Designing an antibody Fv against 5-carboxymethyl-2-hydroxymuconate isomerase

The target is 5-carboxymethyl-2-hydroxymuconate isomerase from Actinomycetes: MPHLMLEHSGNIRESVDEAGLFRELHAALSEVGGFRVQDFKSRVVRLNAYIGDGTYEQAFVNLDIRTFAGKTADTKRLISQEALRVLGRHFRRTMTETSCDISVQITELNRESYSRTRSEDLAPQVPVLQESTTP

The starting antibody has these heavy and light variable domains: VH: QVQLQQSGPRLVRPSQTLSLTCAISGDSITSINIFWSWIRQSPSRGLEWLGRTYAGETVENDYAVSVKSRITVNPDTSRNQFTLQLNSVTPEDTALYYCARLRQISDSVYFDYWGQGTLVTVSS VL: QSALTQPASVSGSPGQSITISCTGTSSDVGGYFEVTWYQQHPDKAPKVLLYYVDERPSGVSSRFSGSKSGNTASLTISGLQAEDQADYHCSSLEGDVHIVFGGGTKLTVL

Predicted complex (target, then binder):
């Protein structure tokens, strides 16, 4: 289920390797958070309009991890700390060459108001389901 | 290999407190993403989850609504064990009591290791 | 706390396939909570068969499979064997932390 929403200011120093970044995030967060790697849905947005600390010179990176409620406070702290560690590595040039804030937050979702459908939940197109018409 | 060993009295009088202990070997009570739970089973109610404890940097407990006013689950990290206390028992609390390790993976929860069970009878 | 509904008993002959249902509500089985199945032989603690609807722990036979549709989860046992005679329980989360069980199904192998 977890959705990773990564946003950063346009003035970061790196060319972001999105695939490498998310692969590391998924592995690290699966280890501490009890997630399955295949359940992550992740995206990144480069911001064209931004202000950090009152200027356009401040860089910033924000990760919002959306997951269902019910994790302990301790587990959520470990998730945010591990995510922060991975982001700190991938944005090291920005952190060292500019003024930059990196932040991670967890947004808990209510399962009762969350809805999903998948292609694999659609009715099969093979006539196997008609076998009960021949007894 | 993870083992849960239960101990405690099998006969409790009405209005008294039911107390059981679950000793853990092969794992730590402080393991991340692991909860330690009490479950009971009776012919009339089947399996019934009673509560859980998480013994991390802070202790976090959750209890079933049906027993919330009477139940306490306490971890003891120094002895690697946890306890059940159920106050003001009645004959309806007569059941086979289990402790179990609760895993949560994504949106699924399951009890992968169970104690041997303790049949507690509440009667005069 | 809400209960999950299971048939009280099912029966089958060796080699047959049988299915046990577990019906709940939109706040448990019908939500995004994934169902767990337990097998319980007489005088023994339950043992997890499937979690996350159809995930098998190591050592559980591929004869056990699961599915979920709407508010109903199903456990299917193919190639029924005498050792499959047991009680079967489903469980789910309800809300954030509450765990609910079905009433149990007694499987008889004839």
């Amino acid at each position: 289920m977890p959705h990773l929403m990564l946003e950063h200011s346009g003035n970061i120093r790196e060319s972001v390797d999105e695939a490498g970044l998310f692969r590391e995030l998924h592995a690290a967060l699966s280890e501490v958070g009890g997630f399955r790697v295949q359940d992550f849905k992740s995206r990144v947005v480069r911001l064209n309009a931004y202000i950090g600390d009152g200027t356009y010179e401040q860089a910033f990176v924000n990760l919002d991890i959306r997951t269902f409620a019910g994790k302990t406070a301790d587990t959520k702290r470990l998730i945010s700390q591990e995510a922060l560690r991975v982001l700190g590595r991938h944005f090291r040039r920005t952190m060292t060459e500019t003024s930059c804030d990196i932040s991670v937050q967890i947004t808990e979702l209510n399962r009762e108001s969350y809805s999903r459908t998948r292609s694999e939940d659609l009715a099969p197109q093979v006539p196997v389901l008609q076998e009960s018409t021949t007894p | 290999q993870v083992q849960l060993q239960q101990s405690g009295p099998r006969l409790v009088r009405p209005s008294q407190t039911l107390s059981l202990t679950c000793a853990i070997s092969g794992d730590s009570i402080t393991s991340i993403n692991i909860f330690w739970s009490w479950i009971r089973q009776s012919p009339s109610r089947g399996l019934e989850w009673l509560g859980r404890t998480y013994a991390g940097e802070t202790v976090e407990n959750d209890y079933a609504v049906s027993v919330k006013s009477r139940i306490t689950v306490n971890p003891d990290t120094s002895r690697n064990q946890f306890t059940l206390q159920l106050n003001s028992v009645t004959p309806e609390d007569t059941a086979l009591y289990y402790c179990a390790r609760l895993r949560q993976i994504s949106d699924s929860v399951y009890f992968d290791y169970w104690g041997q069970g303790t049949l507690v009878t509440v009667s005069s | 706390q809400s209960a999950l509904t299971q048939p009280a008993s099912v029966s089958g002959s060796p080699g047959q396939s049988i299915t046990i249902s577990c019906t709940g509500t939109s706040s448990d089985v019908g939500g995004y909570f994934e169902v767990t199945w337990y097998q319980q032989h007489p005088d023994k603690a339950p043992k997890v068969l499937l979690y996350y609807v159809d995930e098998r722990p190591s050592g559980v036979s591929s004869r056990f499979s699961g599915s979920k549709s709407g508010n109903t989860a199903s456990l299917t046992i193919s190639g029924l064997q005498a050792e499959d005679q047991a009680d079967y329980h489903c469980s789910s989360l309800e809300g954030d932390v509450h765990i609910v069980f079905g009433g149990g199904t007694k499987l008889t192998v004839l």

The site spans three stretches of the target. In the first, V32 to D39, heavy S106 hydrogen bonds to G34, R36 and D39, light Y52 to D39, and light E55 forms a salt bridge with R36. The second, T67 to L78, runs from a strand through a loop into a helix and meets mainly CDR-H1 and CDR-H2. The third is the loop N110 to R116, where light Y32 rests.

Antibody residues are marked heavy or light and numbered sequentially along each chain; unmarked residues belong to the target. All structures and binding outcomes here are computational estimates, and none has been measured. Each design is built on, and compared with, the current lead.

The first design, heavy I105→V, is predicted to be tolerated, with no real change in affinity. This CDR-H3 residue lies against R36 as either isoleucine or valine, so the extra methyl group appears dispensable. Light G95 gains a backbone hydrogen bond to R111, but the starting antibody remains the current lead.

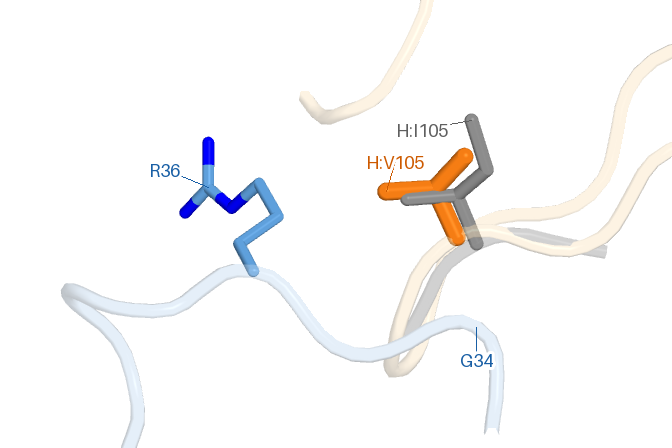
Heavy I105→V, with the old side chain in gray, the new one in orange, and target G34 and R36 in blue. Throughout, dashed lines are the polar contacts of just the one model drawn; the description keeps to bonds found in a majority of the models.

Light V97→Y is predicted to be damaging. The valine, in CDR-L3, only grazes G70. A large ring may be hard to fit beside that loop, but the mutant cannot be placed reliably on the target, so the cause is uncertain. Valine stays.

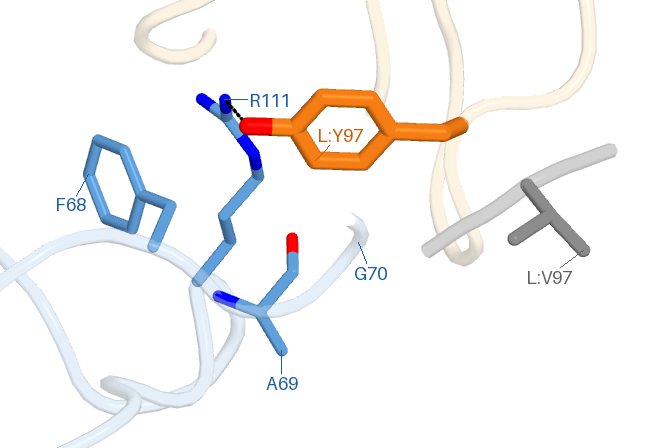
Light V97→Y with target F68, A69, G70 and R111.

With heavy E57→K + light D96→Y, predicted affinity decreases. Heavy E57, in CDR-H2, forms a salt bridge with R77 while lying against the negatively charged D74, and light D96, in CDR-L3, contacts A69. The pair reverses one charge and replaces another with a bulky ring. No dependable binding arrangement emerges, and this design alone cannot tell us which mutation is responsible. It is set aside.

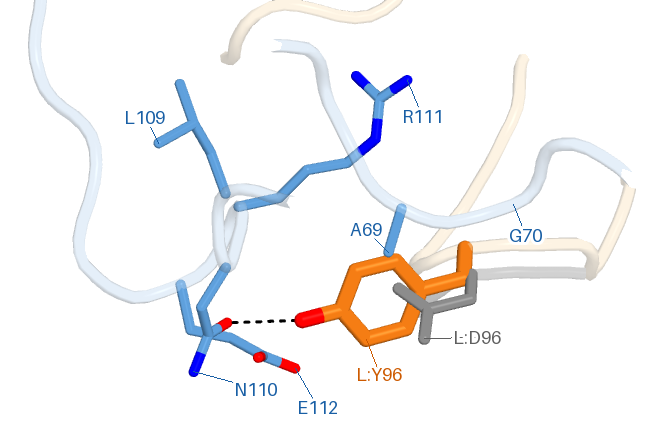
Light D96→Y with target A69, G70 and L109 to E112.

Heavy Q104→D + light V29→G is predicted to stabilize the complex. Heavy Q104, in CDR-H3, brushes G34 and R111, whereas the aspartate brushes only G34. Light position 29, in CDR-L1, has no consistent target contact in either form. Elsewhere, light E55 now packs against R36. An added negative charge may suit this arginine-rich surface, but the contacts do not clearly explain the gain. Both mutations enter the current lead.

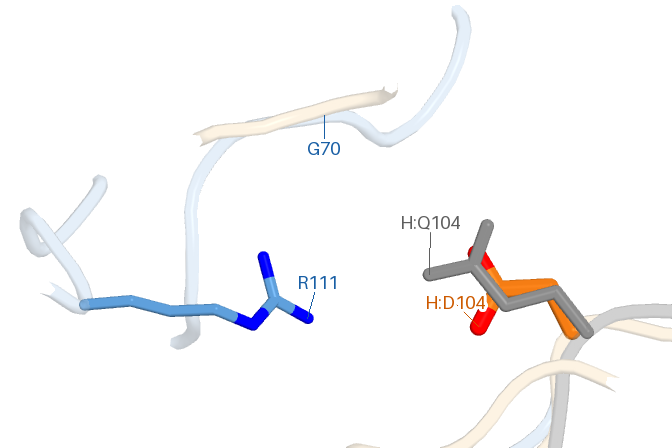
Heavy Q104→D with target G70 and R111.

Light G30→L + light L93→I leaves predicted affinity about the same. In CDR-L1, the leucine loses the glycine's marginal contact with Y114 and S115. In CDR-L3, the isoleucine settles against R111, which the original leucine only skims. Backbone hydrogen bonds also appear from heavy E57 to D74 and from light D96 to R111. Added contacts need not bring a net benefit, and neither mutation is kept.

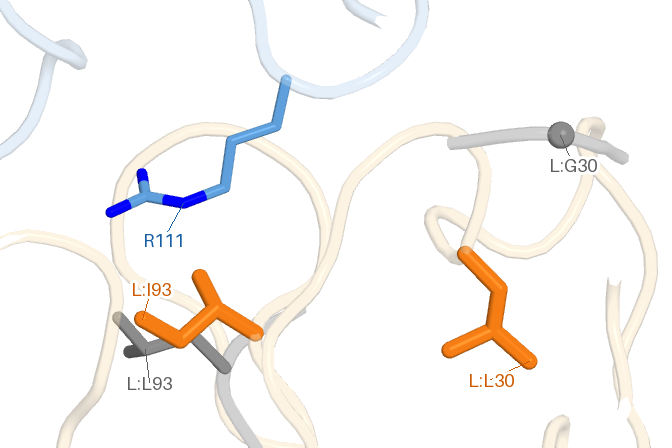
Light G30→L + light L93→I with target R111.

Light Y32→S + light G95→E is predicted to destabilize the complex. The CDR-L1 tyrosine lies against F68, Y114 and R116 and shares a backbone hydrogen bond with R111, while serine retains only glancing contact with R111 and Y114. In CDR-L3, the glycine's backbone hydrogen bond to E112 gives way to two acidic side chains close together. Lost aromatic packing and charge repulsion are both plausible causes, and the current lead stands.

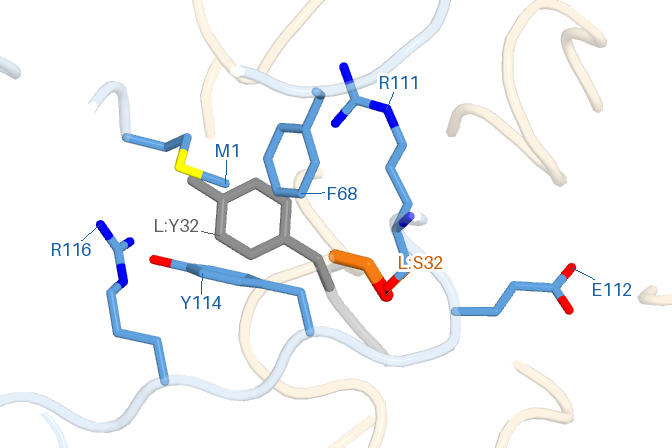
Light Y32→S with target F68, R111, E112, Y114 and R116.

For heavy D104→R, predicted affinity decreases. Where aspartate makes faint contact with G34, arginine brings a positive charge near R111. Light K68 also ends up near R116 and R118, and R36 loses its backbone hydrogen bond with heavy S106 and its packing with light E55. The likely lesson is that a cation here is poorly matched to the basic surface opposite. Aspartate is retained.

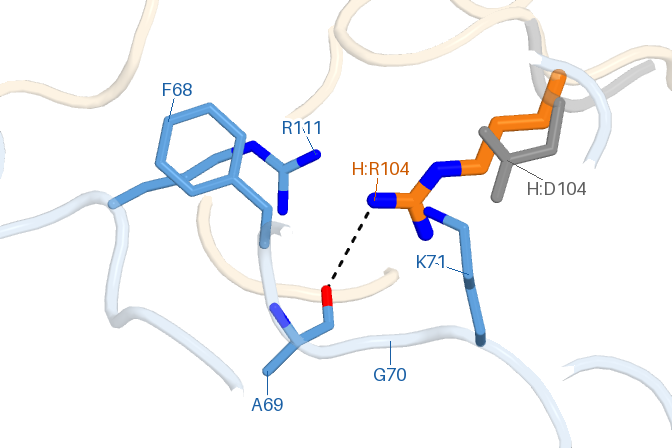
Heavy D104→R with target F68 to K71 and R111.

Heavy E57→K, now on its own, is predicted to be advantageous. The lysine packs against D74 and makes a backbone hydrogen bond to it. It also trades the salt bridge with R77 for a like-charge encounter, and heavy S106 loses its bond to the R36 backbone. Complementing D74 apparently matters more than pairing with R77. This casts suspicion on light D96→Y in the earlier pair, although the background has since changed. The lysine joins the current lead.

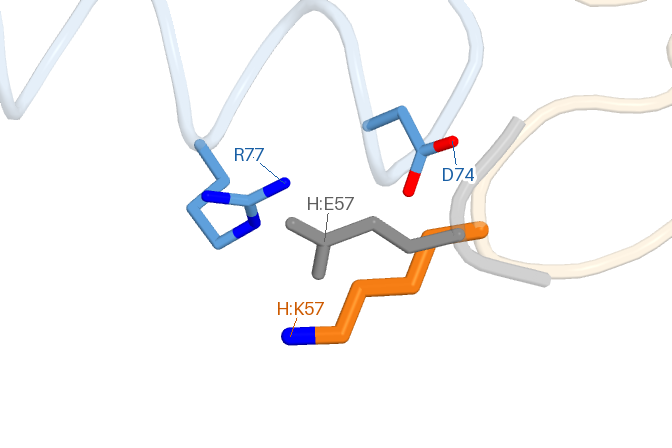
Heavy E57→K with target D74 and R77.

With heavy S31→K + heavy S106→Y, predicted affinity increases. Heavy position 31, in CDR-H1, makes no lasting target contact before or after. Heavy Y106 keeps the backbone-to-backbone hydrogen bond with G34 and adds packing against F35 and R36, both good partners for an aromatic ring. Its neighbors gain too, with heavy I105 meeting G34 and heavy D107 forming a backbone hydrogen bond to R111. The tyrosine offers the more visible explanation, but neither mutation is tested alone. Both are carried forward.

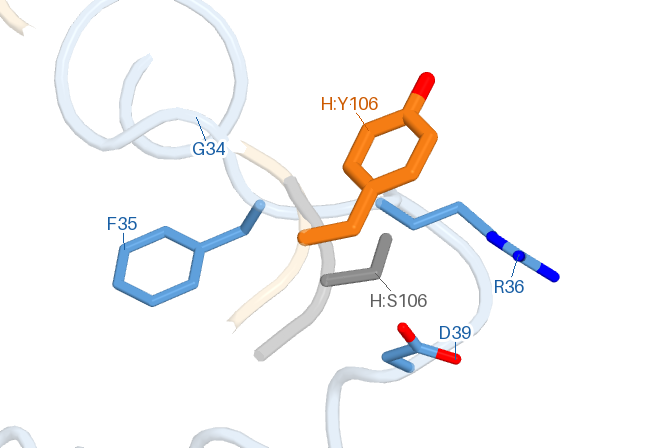
Heavy S106→Y with target G34, F35, R36 and D39.

Heavy D107→W + light D96→Q is predicted to be severely damaging. The tryptophan still contacts F68 and reaches R116, but the backbone hydrogen bond to R111 is gone. The glutamine stays against A69 and adds a hydrogen bond to N110. Meanwhile heavy I32 leaves T75, heavy I105 leaves G34, and heavy R52 loses its bond to the G70 backbone. These scattered losses suggest that the larger side chains shift how the antibody sits. The pair is dropped.

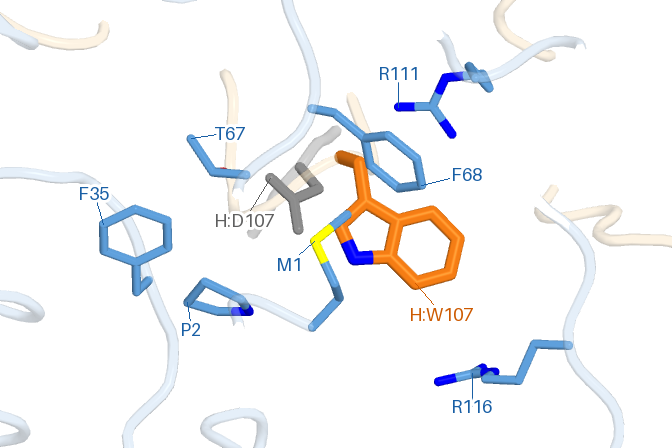
Heavy D107→W with target M1, F35, F68, R111 and R116.

Heavy E60→D is predicted to destabilize the complex greatly. This CDR-H2 glutamate rests on T72 and hydrogen bonds to the backbone of A73, at the start of a helix, where exposed amide groups typically welcome a carboxylate. Aspartate keeps the T72 contact but loses the bond, and heavy I32 comes away from D74, T75 and L78. Since the charge is unchanged, the reach given by one methylene group is probably what matters. Glutamate stays.

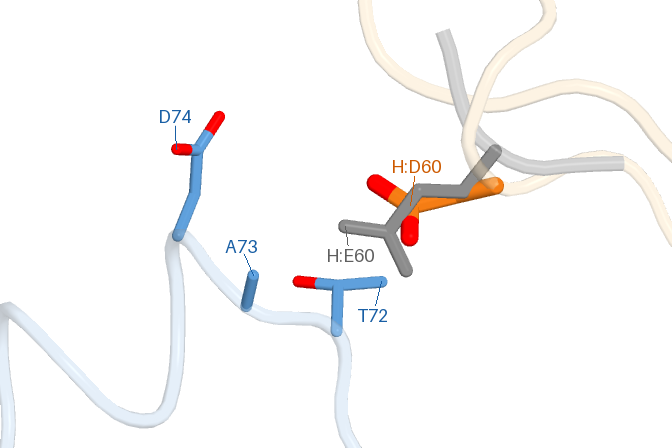
Heavy E60→D with target T72, A73 and D74.

For heavy E60→I + light D96→T, predicted affinity decreases sharply. An isoleucine side chain cannot reproduce the hydrogen bond to A73, which fits the previous result, while threonine changes the shape and charge next to A69. The modelled complex is too uncertain to show new contacts, and the two effects cannot be separated. Neither mutation is adopted.

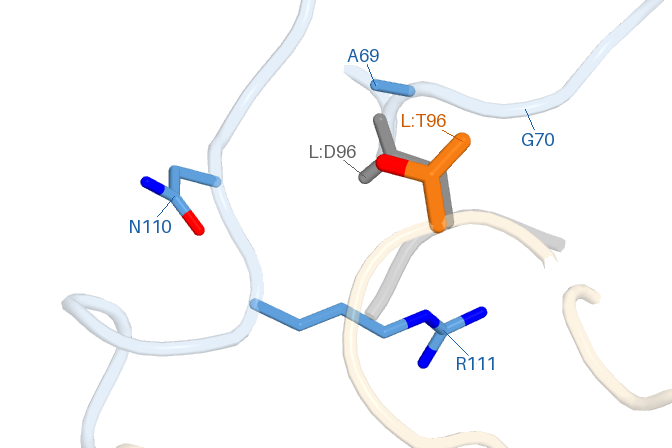
Light D96→T with target A69, G70, N110 and R111.

Heavy N33→H + heavy Y54→L is predicted to be strongly damaging. In CDR-H1, histidine preserves the hydrogen bond to the V32 backbone and touches G33, but gives up the bond to T75. In CDR-H2, leucine still meets T72 but lacks the tyrosine's packing and hydrogen bond with D74. Heavy I32 also parts from D74 and T75. Although heavy Y106 gains packing with G34, heavy D107 loses its bond to R111 and approaches the like-charged D39. A loosened hold on the helix is a plausible cause, and the current lead is unchanged.

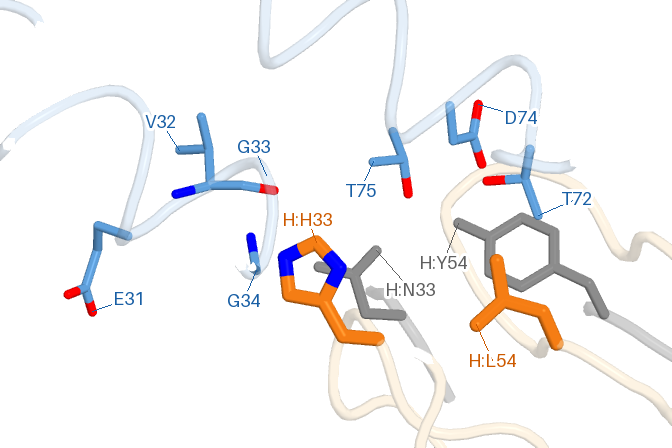
Heavy N33→H + heavy Y54→L with target V32, G33, T72, D74 and T75.

With light Y52→F + light V97→F, predicted affinity decreases. In CDR-L2, phenylalanine remains against R36, but without the hydroxyl it loses both the hydrogen bond and the packing with D39. Light F97 loses the valine's slight contact with G70. The missing hydroxyl is a tempting explanation, yet tyrosine alone at light position 97 is also predicted to be damaging, so either mutation may contribute. Both are discarded.

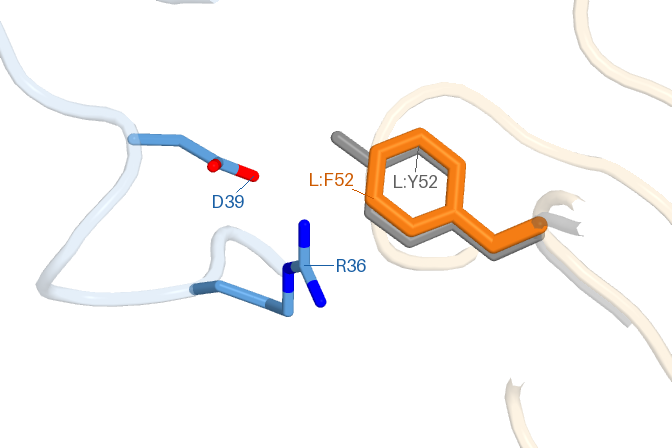
Light Y52→F with target R36 and D39.

The best design overall carries heavy S31→K + heavy E57→K + heavy Q104→D + heavy S106→Y + light V29→G. It is predicted to bind far better than the starting antibody, with moderate confidence in the modelled interface.

Its sequence is: VH: QVQLQQSGPRLVRPSQTLSLTCAISGDSITKINIFWSWIRQSPSRGLEWLGRTYAGKTVENDYAVSVKSRITVNPDTSRNQFTLQLNSVTPEDTALYYCARLRDIYDSVYFDYWGQGTLVTVSS VL: QSALTQPASVSGSPGQSITISCTGTSSDGGGYFEVTWYQQHPDKAPKVLLYYVDERPSGVSSRFSGSKSGNTASLTISGLQAEDQADYHCSSLEGDVHIVFGGGTKLTVL

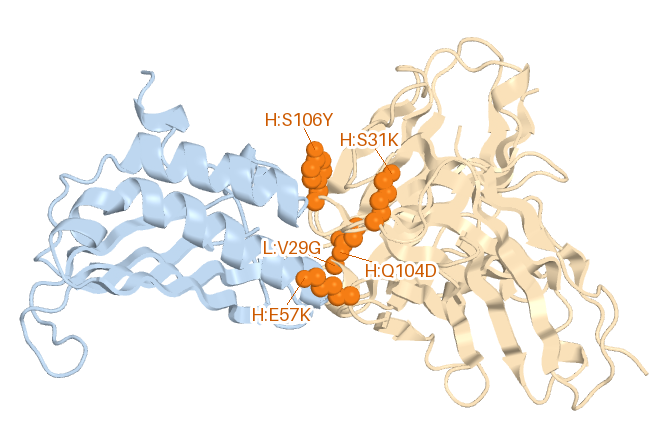
The whole final complex, with the target in pale blue, the antibody in pale orange, and side chains that differ from the start as orange spheres.

Taken together, the predictions favor precise polar contacts around target T72 to L78. Heavy position 60 needs the reach of glutamate, and heavy position 57 does better with lysine than glutamate beside D74. Heavy N33 and heavy Y54, tested only together, supply hydrogen bonds worth preserving, while heavy I32 provides hydrophobic packing. Around G34 to D39, the favored arrangement has aromatic rings at heavy Y106 and light Y52, with acidic light E55 facing R36. Light Y32 provides a broad ring against F68 and Y114, and heavy position 104 prefers aspartate to arginine near R111.

The predictions disfavor shortening heavy E60, placing positive charge beside R111, and putting an aromatic ring at light position 97. Paired mutations also warn, less directly, against an acid next to E112, extra bulk at heavy position 107, and replacing light D96.